# Fitting a minibinder to a Hyphomonas monooxygenase

The site on this antibiotic biosynthesis monooxygenase from Hyphomonas mixes greasy side chains with lysines and arginines. A binder has to cover the nonpolar surface while accommodating the positive charges around it. All structures and outcomes here are model predictions, untested by experiment.

Target sequence: MPCSGNPGCAMKSCRTGPKTRVCRSASTMRWCGTKGANAMIIVTGSVRTRPETAAELVALCRDHCARSRAEDGCIAHNVHADCDDPALLVFIEYWRDMNALKAHFALKESREFVKAARQLSAGGTRMRIFRAEEVKADA

Starting binder, 65 residues: DREKEDAEITFMALYQMRIAEISAAKDEKEAEKIYREAKREMRKIAEKYPDDLEEKIKEFEKEFE

Backbone model:
């Protein structure tokens, strides 16, 4: 996927967001887009549904994930229902670096989502943020 | 600086989560309690890294004027 080189995209260092940089003789499994020296950021979050608003909350969460996946620096952003506790929705997010996550938090749309989700929920909102480096088990 | 970066992201997460909790509080008493605790938490972080974070606390206060 090209970074597009879109000149209006970002100011300085975000142009390296491509996950793949095609090299003539390089394997795609270890492309230069890997940030081995810079840890990625993993965010986990959760929110509990109420029966009265569960469908609306799930839809809101899915829309937020879809919007977030289009943000610069978002590697992955998904929401999951816990198989043993169906009222518990769990977010798992992967961000390129802290600056990408900061930009995500700064968006009005993200702030509005958290407020709306909290009002539709049974409470129990939680967030954890980790620095992580992926160990390629099946590379 | 990694410690400063951690403090900044912690502050931003706290800011966002507490605004949401206050907006969803069941009554004014609960909202006021969460607001006071949020400010205390944010100020602890800003004491170590005051520049931009003190300004962010003022923005937080304006949300609830």
């Amino acid at each position: 996927m090209p970074c597009s080189g879109n000149p209006g995209c970002a100011m300085k260092s975000c142009r390296t967001g491509p996950k793949t940089r095609v090299c003539r003789s390089a394997s795609t499994m270890r492309w230069c887009g890997t940030k081995g020296a810079n840890a990625m950021i993993i965010v986990t979050g959760s929110v509990r549904t109420r029966p009265e608003t569960a469908a609306e909350l799930v839809a809101l969460c899915r829309d937020h994930c879809a919007r977030s996946r289009a943000e610069d620096g978002c590697i992955a952003h998904n929401v999951h229902a816990d198989c043993d506790d169906p009222a518990l929705l769990v977010f798992i997010e992967y961000w390129r670096d802290m600056n990408a996550l900061k930009a995500h938090f700064a968006l009005k749309e993200s702030r509005e989502f958290v407020k709306a989700a909290r009002q539709l929920s049974a409470g129990g909102t939680r967030m954890r943020i980790f620095r992580a480096e992926e160990v390629k088990a099946d590379a | 600086d990694r410690e400063k970066e951690d403090a900044e992201i912690t502050f931003m997460a706290l800011y966002q989560m507490r605004i949401a909790e206050i907006s969803a509080a069941k009554d004014e008493k609960e909202a006021e309690k969460i607001y006071r605790e949020a400010k205390r938490e944010m100020r602890k972080i800003a004491e170590k890294y005051p520049d931009d974070l003190e300004e962010k606390i003022k923005e937080f206060e304006k949300e609830f004027e």

The binder's first helix lies across target M98, L101, K102, F105 and V114, reaching R131 at one end and R118 and Q119 at the other. Each candidate is compared with the parent, the best design so far. Mutations always refer to the binder.

## Helix 3 and the acidic residues of helix 1

K56Y, in helix 3, gives a better predicted binder. K56 has no steady target contact, and the tyrosine only grazes target R111. Nearby, binder Y15 and I19 come to rest against R111, and I19 replaces Q16 on target V114. Removing a positive charge near an arginine may help these contacts form. K56Y enters the parent.

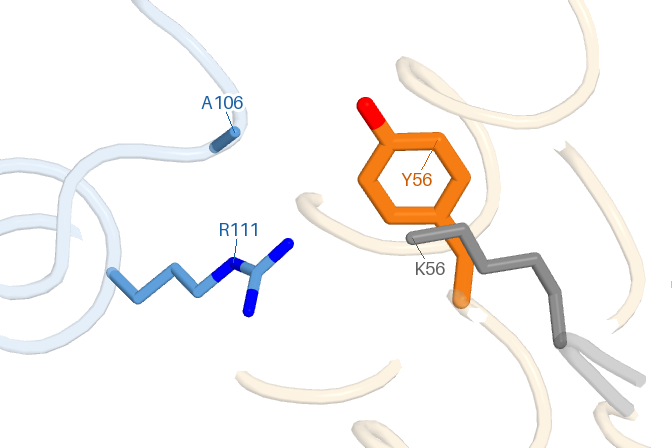
K56Y near target A106 and R111, with the old side chain gray, the new one orange and target residues blue. Dashes in these pictures mark polar contacts in a single prediction; the text goes by what most predictions agree on, which may be fewer bonds.

With E5Y+E63Y, predicted binding is far weaker. In the parent, E5 lies against target M98 and forms a salt bridge with R131, while E63 pairs with target K115, though it also sits near the like-charged E112. The model cannot place this candidate reliably, plausibly because tyrosine supplies neither salt bridge.

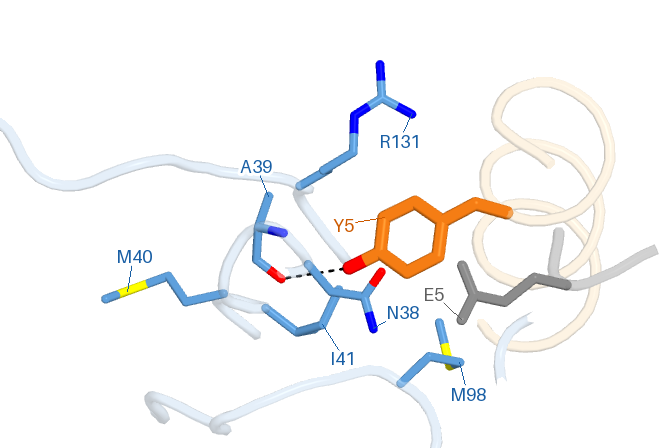
E5Y with target M40, I41, M98 and R131.

E5D+E8R is strongly disfavored by the calculation. It too lacks a dependable binding mode. Aspartate shortens the reach toward target M98 and R131, and arginine puts a positive charge where E8 pairs with target K102. Either could be responsible.

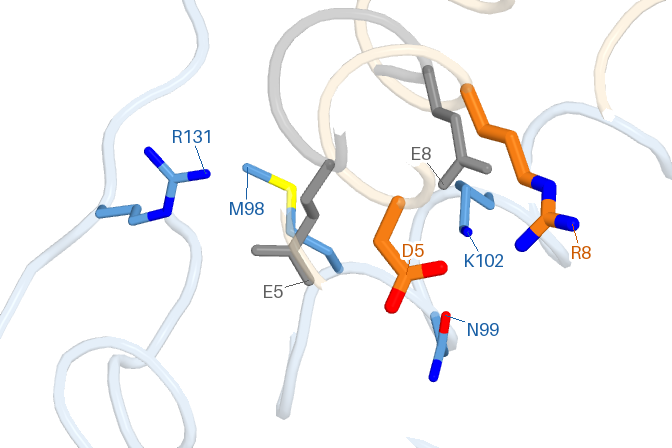
E5D+E8R laid onto the parent's pose, with target M98, K102 and R131.

D6E+Y15M yields a poorer predicted binder. E6 keeps the salt bridge to target R131, but methionine only brushes R111, where the tyrosine ring packs. Binder I19 also leaves R111 and V114. New contacts, from binder I9 to target I129 and binder E59 to R111, apparently do not compensate.

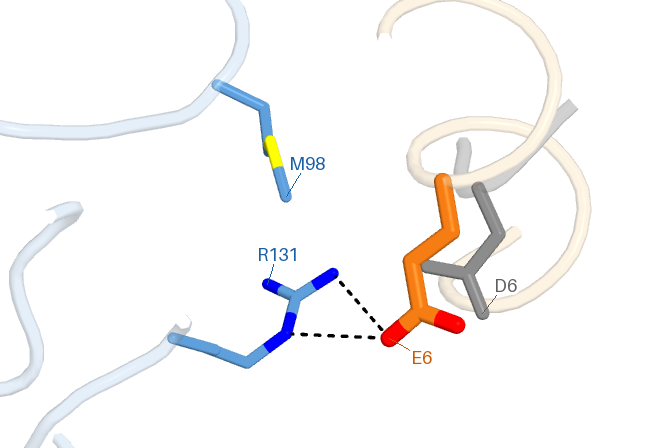
D6E with target M98 and R131.

E8R+M17L is much less likely to bind, by the model. No reliable pose emerges. Leucine keeps position 17 nonpolar, where methionine meets target T125, so the charge reversal facing target K102 is the likelier cause, although it is not tried alone.

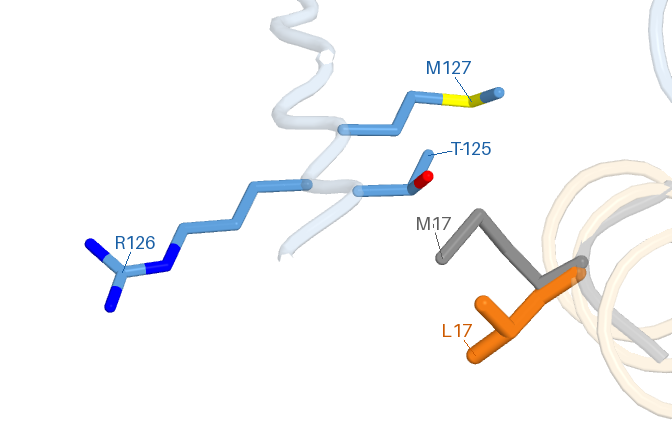
M17L laid onto the parent's pose, with target T125, R126 and M127.

## The contact face of helix 1

D6E+I9V+I19V+S23G is predicted to be very harmful. E6 keeps its bridge to target R131, and V9 touches the same nonpolar patch as I9. The losses lie farther along. V19 gives up target R111 and V114 and hardly reaches K115, and binder Y15 leaves R111. G23 loses the serine's packing on K115 and its backbone hydrogen bond to target Q119. Glycine may also loosen the helix.

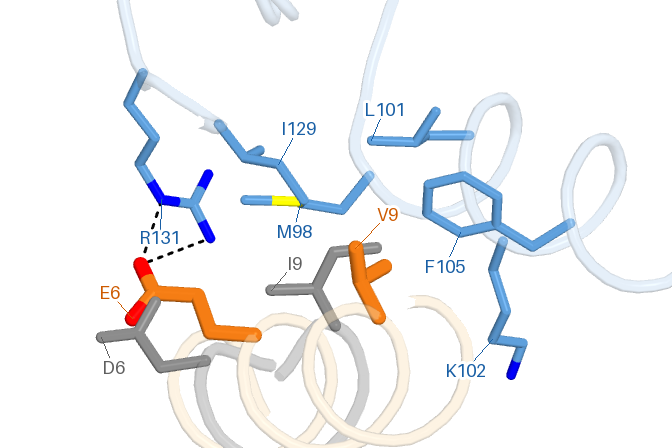
I9V and D6E with target M98, L101, K102, F105, I129 and R131.

The calculation heavily disfavors S23R+E59Y. The resulting complex is too uncertain to interpret. Arginine would bring a bulky positive group beside target K115, while tyrosine removes the helix 3 salt bridge from E59 to target R111. Both changes look poorly suited to a basic surface.

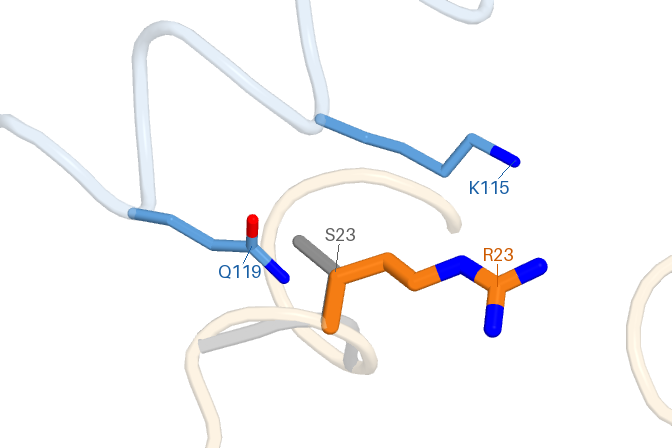
S23R laid onto the parent's pose, with target K115 and Q119.

I9V alone makes predicted binding weaker. Isoleucine touches target M98, L101, K102 and F105, whereas valine here keeps only M98 and picks up I129. Binder Q16 also replaces I19 on target V114. Since valine reaches the whole patch in the earlier combination, its fit seems to depend on the surrounding sequence.

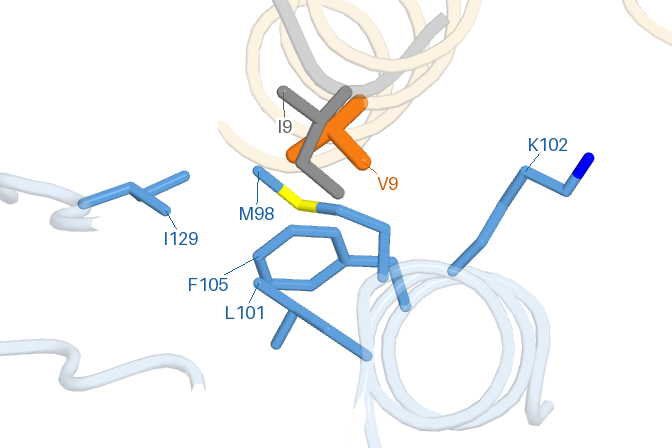
I9V with target M98, L101, K102, F105 and I129.

On its own, D6E produces a far poorer predicted binder. The model finds no trustworthy placement, even though glutamate keeps the charge of D6 and pairs with target R131 in the earlier combinations. The contacts do not explain this result.

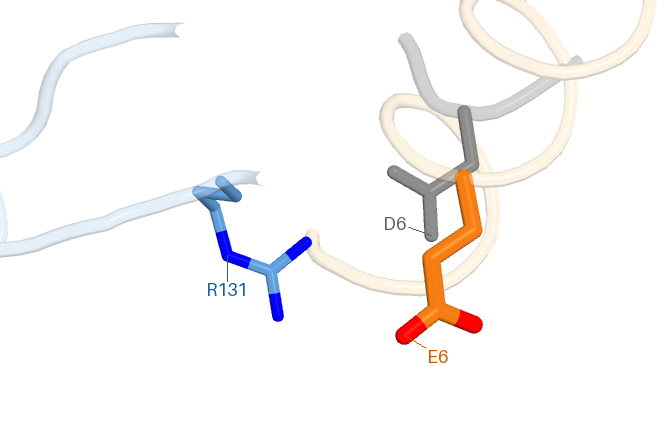
D6E with target R131.

R2Q+Q16D is also far less likely to bind, by the model. Its pose is unresolved. Glutamine removes a like-charge pairing with target R131, but may also sacrifice the packing that R2 makes there. Aspartate would put a charge where Q16 lies on the ring of target F105, a plausible penalty.

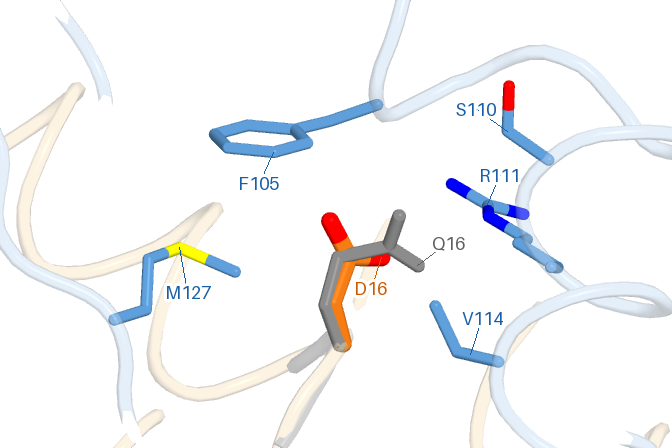
Q16D laid onto the parent's pose, with target F105, R111 and V114.

Q16L+E32K is predicted to be helpful. Where glutamine touches only target F105, leucine spans F105, R111 and V114, although binder E59 loses its bridge to R111. Position 32, in helix 2, makes no steady contact before or after. Better nonpolar coverage is the likely explanation, but leucine's share is not isolated. Both mutations are carried forward.

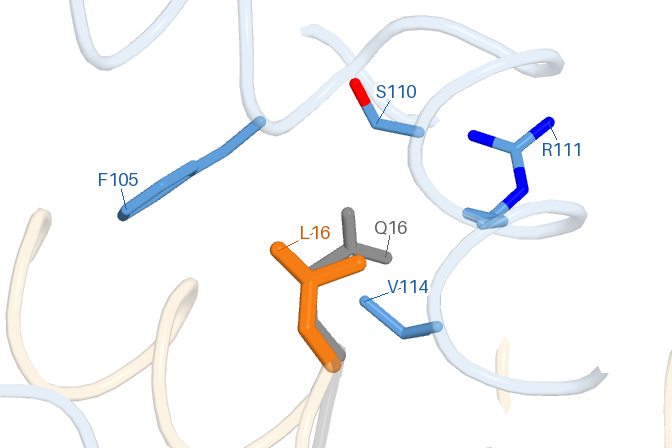
Q16L with target F105, R111 and V114, the old binder laid onto the new pose.

## Around target R118, T125 and K102

Predicted binding is stronger with M17L+E21D. M17 and E21 only skim the target in the parent. L17 now packs against target T125, and the shorter D21 forms a salt bridge with target R118, so either may contribute. This also suggests that leucine was not the main problem in E8R+M17L. The pair joins the parent.

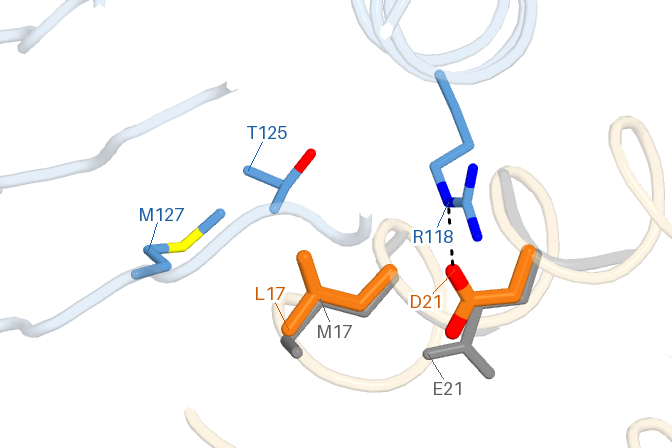
M17L+E21D with target R118, T125 and M127.

L14A is predicted to be harmless, with no clear gain. Neither side chain has a steady target contact, and both suit a helix. The parent keeps L14.

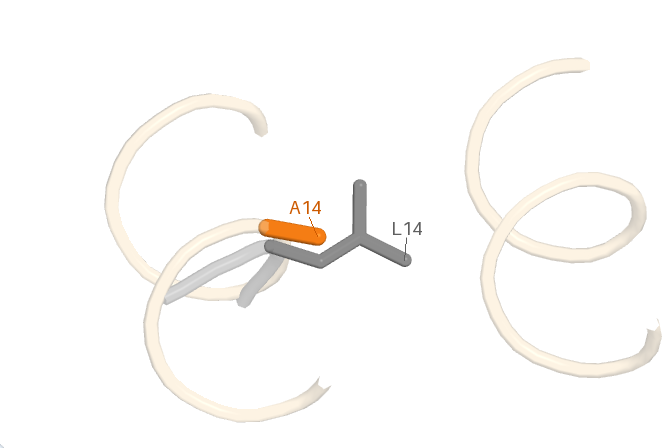
L14A, with no target residue close enough to be drawn.

For E8D+Y15F+D21L+S23G, predicted binding is much weaker. D8 still pairs with target K102, and F15, like the tyrosine in this parent, only grazes R111. L21 trades the salt bridge to target R118 for packing, while G23 keeps the backbone bond to Q119 but leaves K115. Binder L17 also loses T125, and I19 loses R111 and V114. This end of the helix appears to loosen, though no one mutation can be blamed.

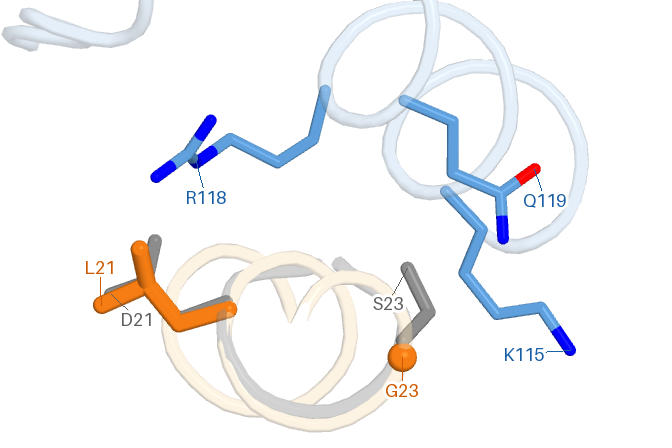
S23G and D21L with target K115, R118 and Q119.

E8D+L17A is strongly disfavored by the calculation. Alanine no longer reaches target T125. D8 keeps the K102 bridge and packs against target M98 and K102, but binder I9 moves off L101, K102 and F105 toward I129. Binder D52 gains a bridge to K102, while binder K4 comes near that same positive charge. The shorter acid may draw the helix out of position.

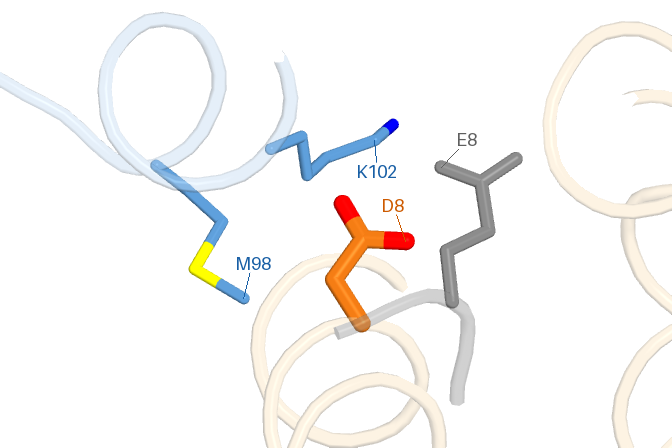
E8D with target M98 and K102.

D6E+I9V+I19A+K39L gives a better predicted binder. E6 adds packing to its bridge with target R131, and V9 retains the full patch of I9. A19 keeps target R111 but releases V114 and K115, and position 39 stays out of contact. Binder A20 now meets K115, E8 packs against target K102, and D52 pairs with it, while binder M12 leaves K102 and A24 leaves Q119. A smaller residue at 19 may let the helix settle differently. D6E and I9V are each disfavored alone in an earlier parent, so the gain is credited to the combination, which is kept.

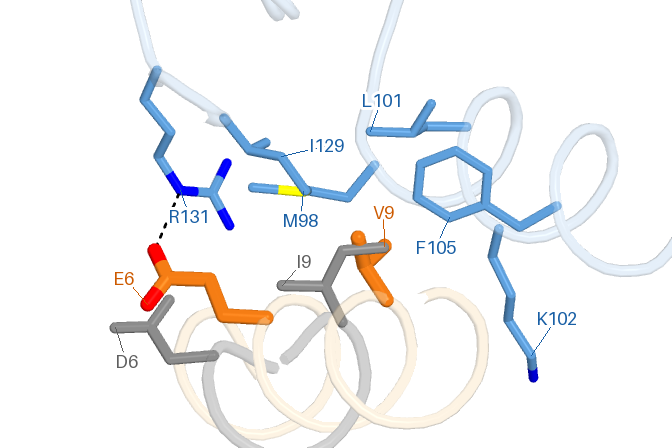
I9V and D6E with target M98, L101, K102, F105, I129 and R131.

## The whole interface

The best design carries D6E+I9V+Q16L+M17L+I19A+E21D+E32K+K39L+K56Y. It is a far better predicted binder than the start, with a confidently modelled interface.

Final binder: DREKEEAEVTFMALYLLRAADISAAKDEKEAKKIYREALREMRKIAEKYPDDLEEYIKEFEKEFE

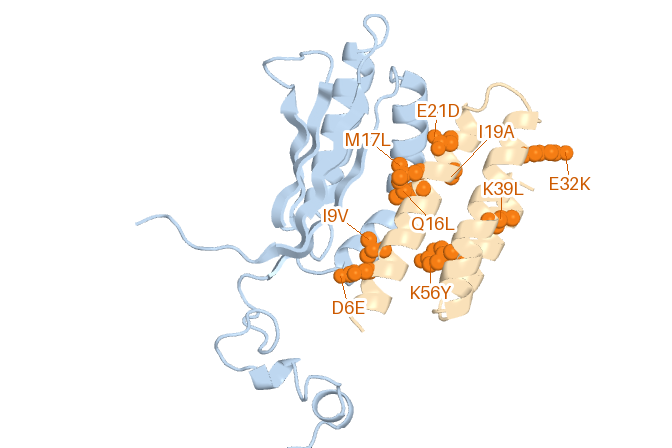
The final complex, with the target pale blue, the binder pale orange and side chains that differ from the start as orange spheres.

The predictions favor a nonpolar stripe on helix 1, with binder V9, M12, A13, L16 and A20 covering the target from M98 through F105 to V114. Tyrosines sit alongside it, Y15 on target R111 and Y56 on target A106. Acids meet the surrounding charges: binder E5 and E6 pair with R131, E8 and D52 with K102, D21 with R118, and E59 and E63 with R111, E63 also reaching K115. Small residues at 19 and 23 fit this design, with S23 hydrogen-bonded through the backbone to Q119.

Mostly on the evidence of combined mutations, the predictions argue against removing these acids, shortening E5 or E8, placing arginine at 8 or 23, and using aspartate at 16 or glycine at 23. Even conservative changes at 6 and 9 are favored only in the right company.